Researcher: This site mixes aromatic and aliphatic side chains with acidic ones, so a binder must cover greasy surface without leaving buried charges unpaired. The target is UPF0225 protein CTY14_00040 from Nitrosomonadales, and the binder is a nanobody, numbered sequentially rather than by an antibody scheme.

The target sequence is: MSECPCGSGNAYQACCEQYHLGIAAPNAEALMRSRYSAYVLKLEAYLLTTWHPDTRPADLNLNQDPIKWLGLQVKKYKKIDENHAVVEFVARYKHADNLSGRAERLHETSQFERIHANWYYLNGDHQ

The starting nanobody is: QVQLQESGGGLVQAGGSLRLSCAASAAISRFYRMGWYRQAPGKERAAAAAATRGGYITAADSVKGRFTISRDNAKNTVYLQMNSLKPEDTAVYYCAARRGPINHETYWGQGTQVTVSS

Co-folded model of the target and the binder:
Amino acid sequence: MSECPCGSGNAYQACCEQYHLGIAAPNAEALMRSRYSAYVLKLEAYLLTTWHPDTRPADLNLNQDPIKWLGLQVKKYKKIDENHAVVEFVARYKHADNLSGRAERLHETSQFERIHANWYYLNGDHQ
Amino acid sequence: QVQLQESGGGLVQAGGSLRLSCAASAAISRFYRMGWYRQAPGKERAAAAAATRGGYITAADSVKGRFTISRDNAKNTVYLQMNSLKPEDTAVYYCAARRGPINHETYWGQGTQVTVSS
Repeated sequence: MSECPCGSGNAYQACCEQYHLGIAAPNAEALMRSRYSAYVLKLEAYLLTTWHPDTRPADLNLNQDPIKWLGLQVKKYKKIDENHAVVEFVARYKHADNLSGRAERLHETSQFERIHANWYYLNGDHQ
Repeated sequence: QVQLQESGGGLVQAGGSLRLSCAASAAISRFYRMGWYRQAPGKERAAAAAATRGGYITAADSVKGRFTISRDNAKNTVYLQMNSLKPEDTAVYYCAARRGPINHETYWGQGTQVTVSS
């Protein structure tokens, strides 16, 4: 109930909520976890504002594509340099109107860039 | 470098039917969502119908009950069956494929004209 959707084991209020309320994530892993939680909670503004300007979509319409997220496992975090990092993760999901179906697996390595002390999601490679 | 090739457009009288095809150069099971968008003259491009690889289907209210989307993974093809066509369905129809549920990289076809005469 109060547990953070990102799977850290901490309460939401002590984990991703601070970032959703405006505190900058301190690194790419924290940003990636907070963005996953934002997908679970349908926080579209947070997703768009933390999206790199060069790759940001015009809109997300998350309700048009109703996904039920089932969990996140961060596999690897690698800081490439002071302004670039990658996070490899696995997430599982189902579509809300097909909950009796098989869970789908998202395995992605997401790229992040820091601009003026803030981290942004750039893009990801599906594995 | 995925290529999407539409076919099946053309001129049809109101009340008629058309079937659009979109052949992909890569396995369509690798895309999270494939579907059809349309752009009528003077309008913005809008979603018409789409299907995810898990079988979730969406369609615009204006086409529900008349348009049916299907995926054939063996043929790497997505189809749009359009029945009971109306003049307001006149548009360029674009096939689109989105890579992932959070990776929004999208590939587009060239478009195929559908013209419905009264």

Modeller: Every structure and binding outcome here comes from prediction, with nothing measured. Initially, the binder's CDR3 loop sets Pro101 and Ile102 against target Trp69 and Leu106, while CDR1 and CDR2 gather around target His95. Each trial modifies the baseline, the best design so far, and is compared with it.

Researcher: What does Asn103→Arg do in CDR3?

Modeller: It gives a predicted loss. Asparagine hydrogen-bonds to the backbone of target Gly124. Arginine may be too long to replace it, but the variant cannot be placed reliably, so its contacts are unknown.

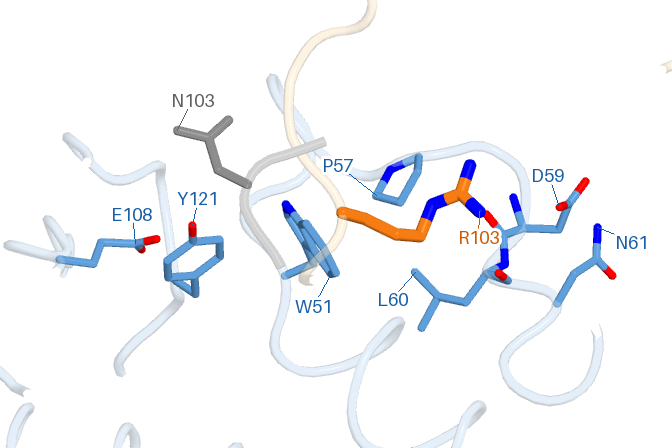
Asn103→Arg is overlaid on the earlier pose, with the old side chain gray, the new one orange and target residues, including Trp51 and Tyr121, blue. Each close-up shows one of several predicted models, with close polar atoms joined by dashes; the description keeps to bonds found in a majority of the models.

Researcher: And Arg98→Gln, in the same loop?

Modeller: The prediction is essentially unchanged, so the baseline stays. The salt bridge to target Asp65 disappears, while binder Asn103 picks up contacts with target Arg35, Tyr39 and Tyr121, which may compensate.

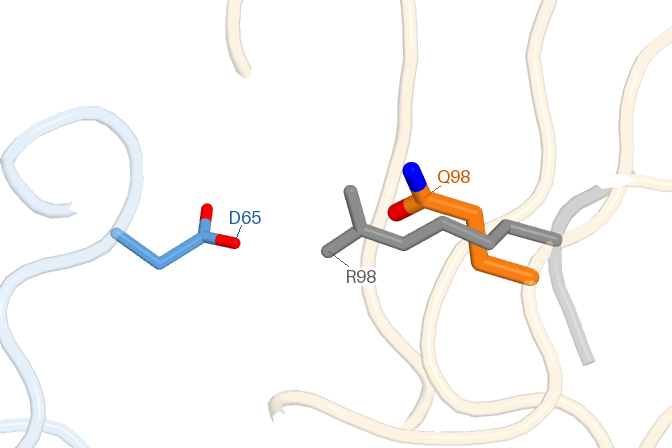
Arg98→Gln is shown beside target Asp65.

Researcher: How do Tyr32→Phe, Tyr56→Asn and Ile102→Phe fare together, one in each CDR?

Modeller: The calculation disfavors them. Both tyrosines originally touch target His95, and isoleucine sits among target Tyr39, Trp69, Phe89 and Leu106. The variant has no dependable pose, and no single change can take the blame.

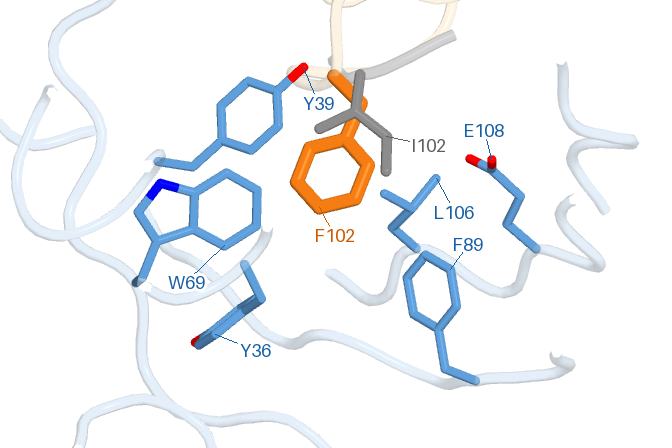
Ile102→Phe appears among target Tyr39, Trp69, Phe89 and Leu106.

Researcher: What about Ile102→Tyr alone?

Modeller: That is a predicted loss. The new contacts are uncertain, but a rigid ring with a polar tip may fit poorly in the hydrophobic pocket that isoleucine occupies.

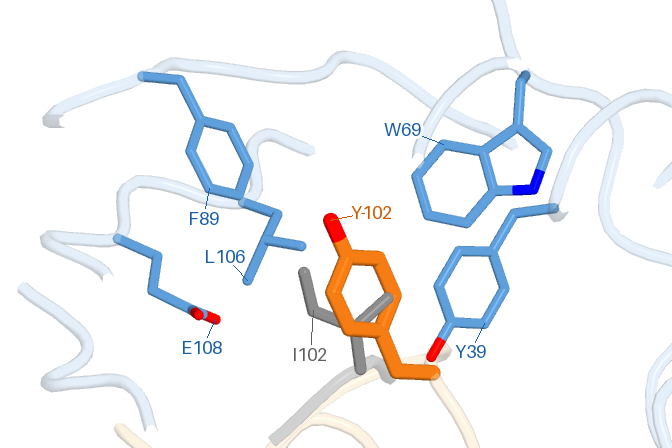
Target Tyr39, Trp69 and Phe89 are drawn around Ile102→Tyr.

Researcher: Does Arg99→Lys in CDR3 matter?

Modeller: It comes out about level and is not kept. Lysine preserves the salt bridge to target Asp125 and adds hydrogen bonds involving target Gly124 and His126, without an evident predicted benefit.

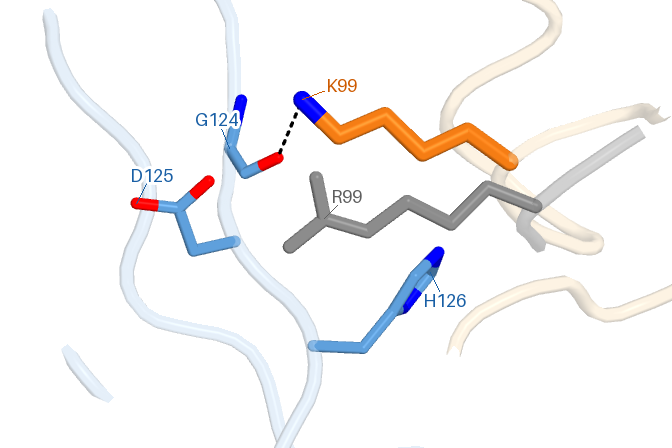
Arg99→Lys is shown with target Gly124, Asp125 and His126.

Researcher: What follows from combining Tyr32→Arg, Thr52→Gln and Asn103→Leu?

Modeller: A large predicted loss. In the baseline, binder Tyr32 and Thr52 rest against target His95, and binder Asn103 bonds to the target backbone. All those interactions are at risk, but without a trustworthy pose or separate changes, the cause stays open.

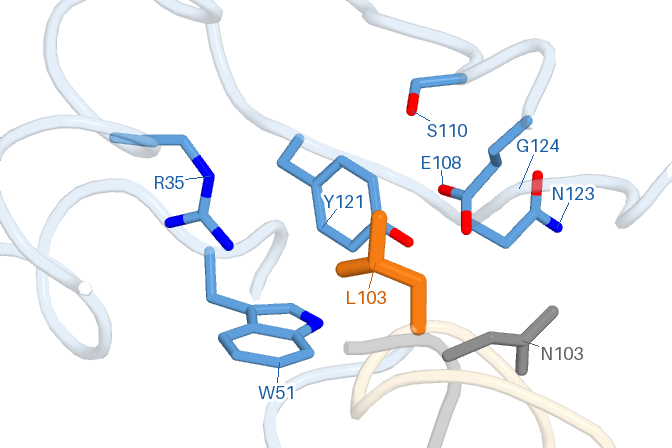
Asn103→Leu is superimposed on the earlier pose near target Tyr121, Asn123 and Gly124.

Researcher: How does Tyr56→Lys do in CDR2?

Modeller: It is disfavored by the calculation. Tyrosine lies against target Pro66, His95 and Asp97. Lysine's placement is unresolved, but its charge apparently cannot substitute for the ring's broad surface, even with an acid nearby.

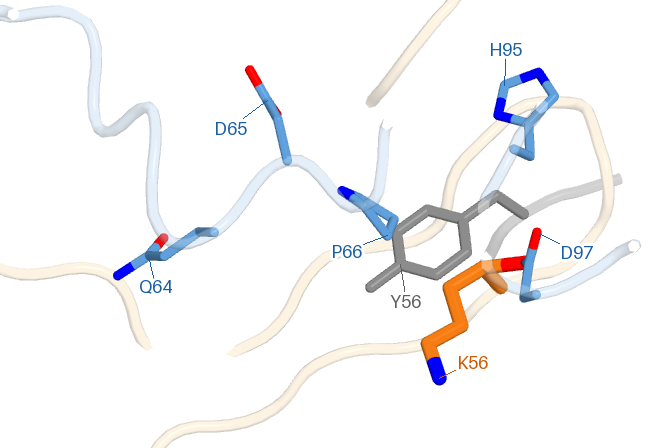
Tyr56→Lys appears beside target Pro66, His95 and Asp97.

Researcher: And His104→Lys in CDR3?

Modeller: This trial also brings a predicted loss. Histidine contacts target Trp51 and Leu60. The variant's geometry is uncertain, though a charged amine plausibly suits that nonpolar patch poorly.

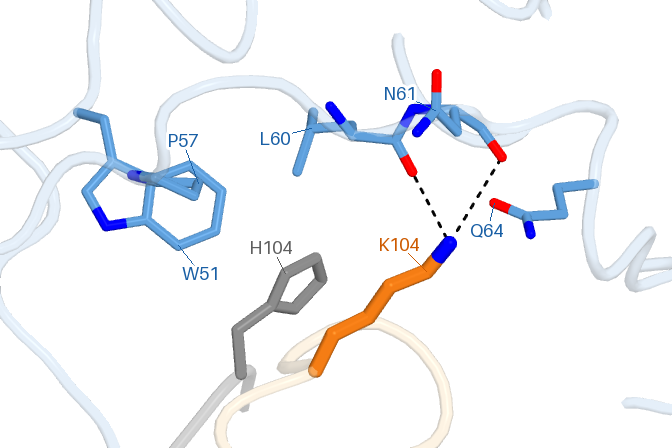
His104→Lys is drawn with target Trp51, Pro57 and Leu60.

Researcher: What happens with Pro101→Trp?

Modeller: The calculation strongly disfavors it. Proline nestles against target Trp69, Tyr93 and Leu106 while restricting the CDR3 backbone. Tryptophan could crowd that space or alter the loop's shape, and no reliable pose distinguishes these possibilities.

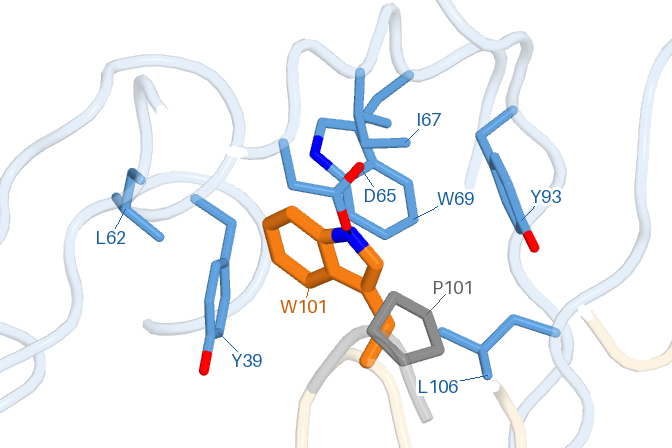
Pro101→Trp is shown among target Trp69, Tyr93 and Leu106.

Researcher: What about Gly100→Ser, next door?

Modeller: It yields a predicted gain and enters the baseline. Glycine has no persistent target contact, whereas serine hydrogen-bonds to target Glu108. That bond, or reduced loop flexibility, may outweigh binder Tyr32 losing its contacts with target His95.

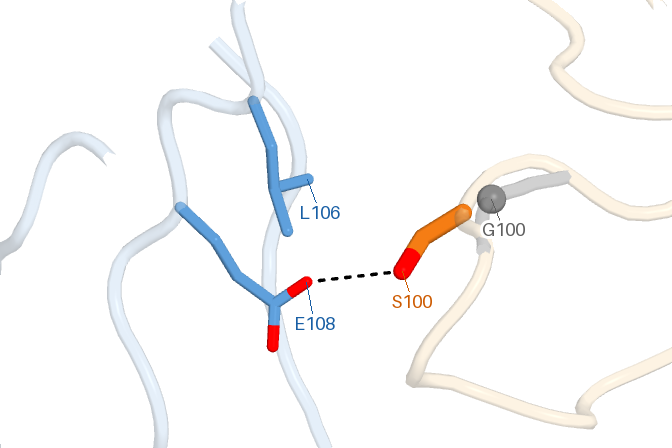
Gly100→Ser appears with target Leu106 and Glu108.

Researcher: How do Arg99→Glu, Ile102→Met and His104→Phe fare together in CDR3?

Modeller: They are favored by the calculation, and all carry forward. Glutamate touches target His126, as arginine does in the preceding baseline. Methionine keeps isoleucine's hydrophobic partners and backbone hydrogen bond to target Tyr39, while trading contact with target Glu108 for Tyr36. Phenylalanine retains target Trp51 and Pro57 but leaves Leu60, and binder Ser100 now meets target His126.

A flexible methionine may fill the pocket better, and phenylalanine may suit its nonpolar neighbors, but this trial isolates neither.

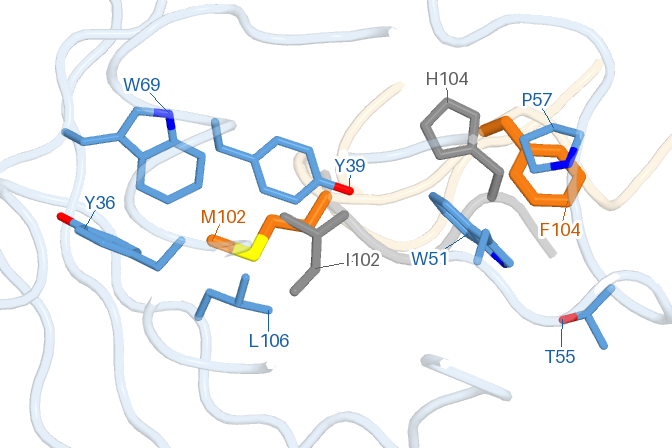
Ile102→Met and His104→Phe are shown with target Tyr36, Tyr39, Trp51, Pro57 and Trp69.

Researcher: What does Thr52→His do in CDR2?

Modeller: The result is a predicted gain, making this the new baseline. Histidine keeps threonine's contact with target His95 and adds a hydrogen bond to target Asp65, perhaps because its polar ring reaches farther. Binder Arg98 also replaces binder Arg33 as the salt-bridge partner of that aspartate, so the benefit may involve the surrounding network.

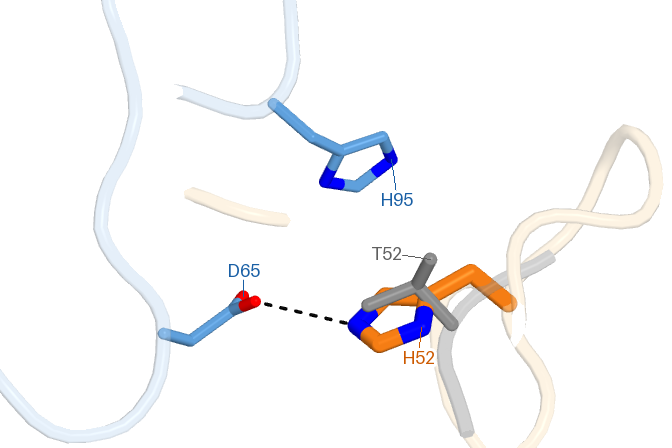
Thr52→His is drawn with target Asp65 and His95.

Researcher: And Arg98→Glu?

Modeller: That produces a large predicted loss. The salt bridge to target Asp65 goes, and glutamate finds no lasting partner. Binder Arg33 pairs with the aspartate instead, while binder Tyr32 stops packing against it. Since neutral glutamine is tolerated here, albeit on an earlier baseline, charge repulsion may matter more than the missing bridge.

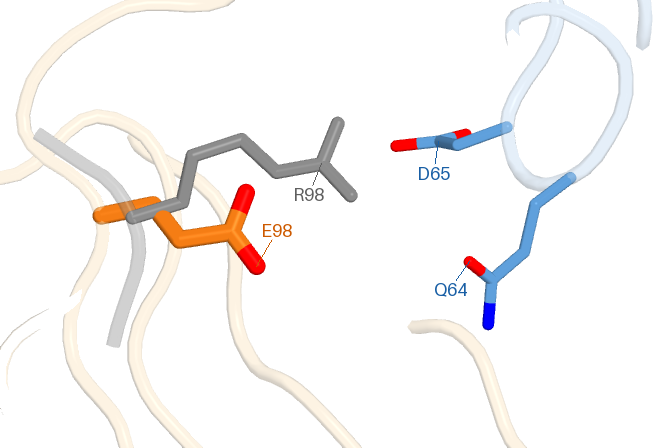
Arg98→Glu appears near target Gln64 and Asp65.

Researcher: How does Tyr32→Arg do by itself in CDR1?

Modeller: It is heavily disfavored by the calculation. Tyrosine hydrogen-bonds to target Asp65 and lies against Asp65, Tyr93 and His95. Arginine forms a salt bridge with that aspartate and still touches target Tyr93, but loses His95. Charge pairing seems a poor substitute for the ring's fit.

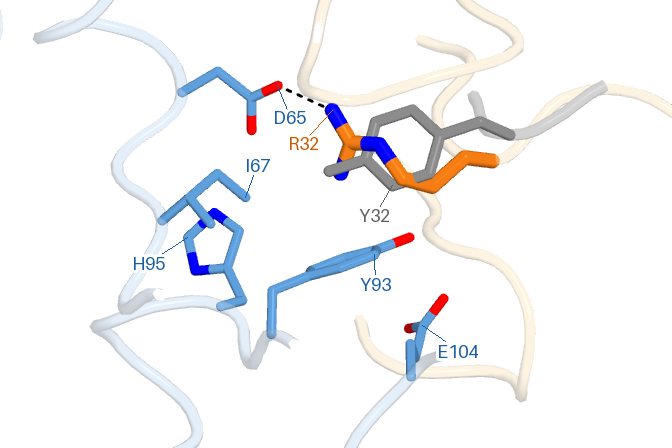
Tyr32→Arg is shown among target Asp65, Tyr93 and His95.

Researcher: What about the reversal, Glu99→Arg?

Modeller: The calculation is indifferent, and glutamate stays. Glutamate only grazes target His126, whereas arginine packs against it, bridges to target Asp125 and bonds to the backbone of target Gly124. These richer contacts do not explain the flat result. It does suggest that the earlier combined gain owes more to binder position 102, 104 or both.

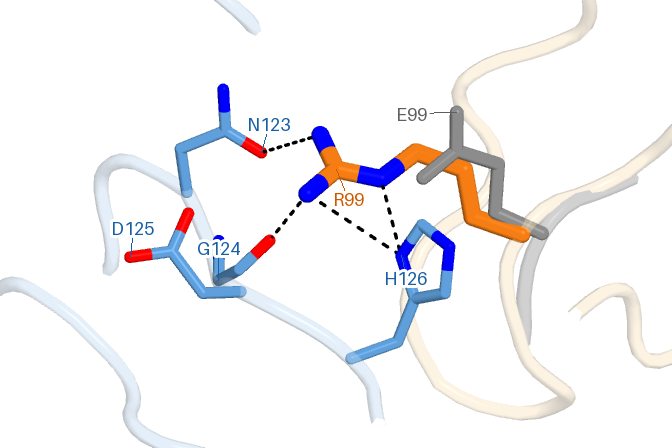
Glu99→Arg appears alongside target Gly124, Asp125 and His126.

Researcher: What comes of Tyr56→Glu?

Modeller: The predicted loss is large. In this baseline, tyrosine contacts target His95 and Asn98. Glutamate keeps only the histidine contact and brings negative charge close to target Asp97. Because lysine also fares poorly here, losing the ring is a likely shared cost, with repulsion perhaps adding to it.

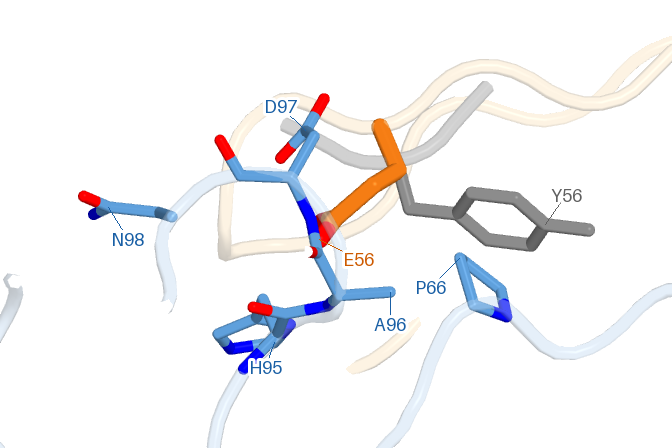
Tyr56→Glu is shown near target His95, Asp97 and Asn98, with the old binder overlaid on the new pose.

Researcher: And Tyr32→Thr?

Modeller: The calculation disfavors it sharply. Threonine merely brushes target Tyr93, giving up tyrosine's interactions with target Asp65 and His95. It is probably too short to span them, and the arginine result suggests that length alone is insufficient.

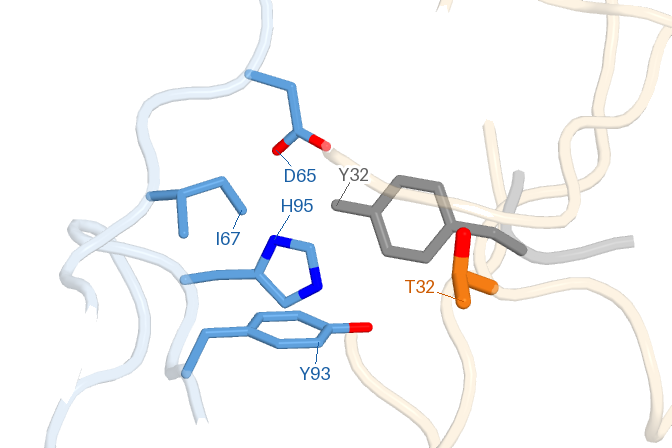
Target Asp65, Tyr93 and His95 are drawn around Tyr32→Thr.

Researcher: How does Arg53→Trp fare in CDR2?

Modeller: It gives a large predicted loss. Arginine makes only marginal contact with target Glu104, while tryptophan packs against it, and binder Tyr56 loses contact with target Asn98. Removing positive charge near an acid may contribute, but the contacts do not account well for a loss this size.

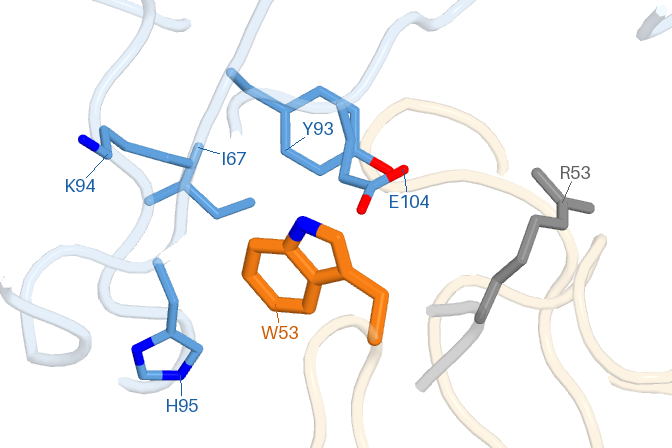
Arg53→Trp appears with target Tyr93, His95 and Glu104.

Researcher: Which design is best overall?

Modeller: The one carrying Thr52→His, Arg99→Glu, Gly100→Ser, Ile102→Met and His104→Phe. It represents a large predicted gain over the start, although confidence in its modelled interface is only moderate.

Its sequence is: QVQLQESGGGLVQAGGSLRLSCAASAAISRFYRMGWYRQAPGKERAAAAAAHRGGYITAADSVKGRFTISRDNAKNTVYLQMNSLKPEDTAVYYCAARESPMNFETYWGQGTQVTVSS

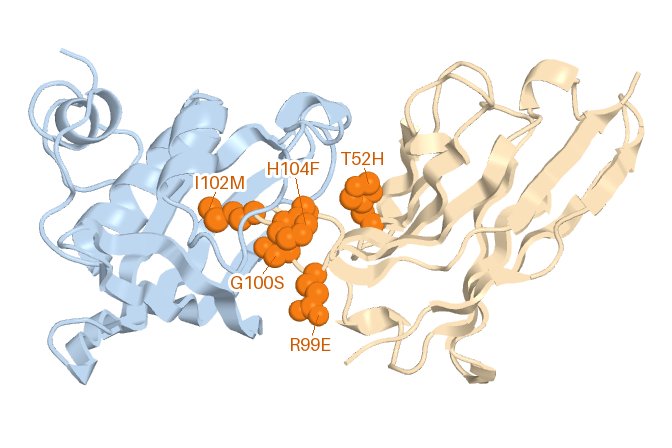
The whole final complex shows the target in pale blue and the binder in pale orange, with side chains that differ from the start as orange spheres.

Researcher: What does this target want from a binder?

Modeller: The predictions favor a hydrophobic CDR3 of the appropriate shape. Binder Pro101 sits against target Trp69, Tyr93 and Leu106, binder Met102 reaches into the pocket lined by target Tyr36, Tyr39, Trp69 and Phe89, and binder Phe104 covers target Trp51 and Pro57. The methionine and phenylalanine are supported only as part of a combination. Serine is preferred to glycine at binder position 100, although in the final model it touches target His126 and no longer bonds to Glu108.

Around target Asp65 and His95, the predictions favor rings that combine packing with polar groups: tyrosine at binder positions 32 and 56, and histidine at 52. They also support keeping binder Arg53 and Asn103, on thinner evidence, while position 99 accepts either charge.

They disfavor acids at binder positions 56 and 98, near the target's aspartates, along with tryptophan at 53 or 101, tyrosine at 102, and lysine at 56 or 104. In these models, an extra salt bridge alone does not ensure a gain, and preserving the fit of the rings and hydrophobic side chains appears to matter more.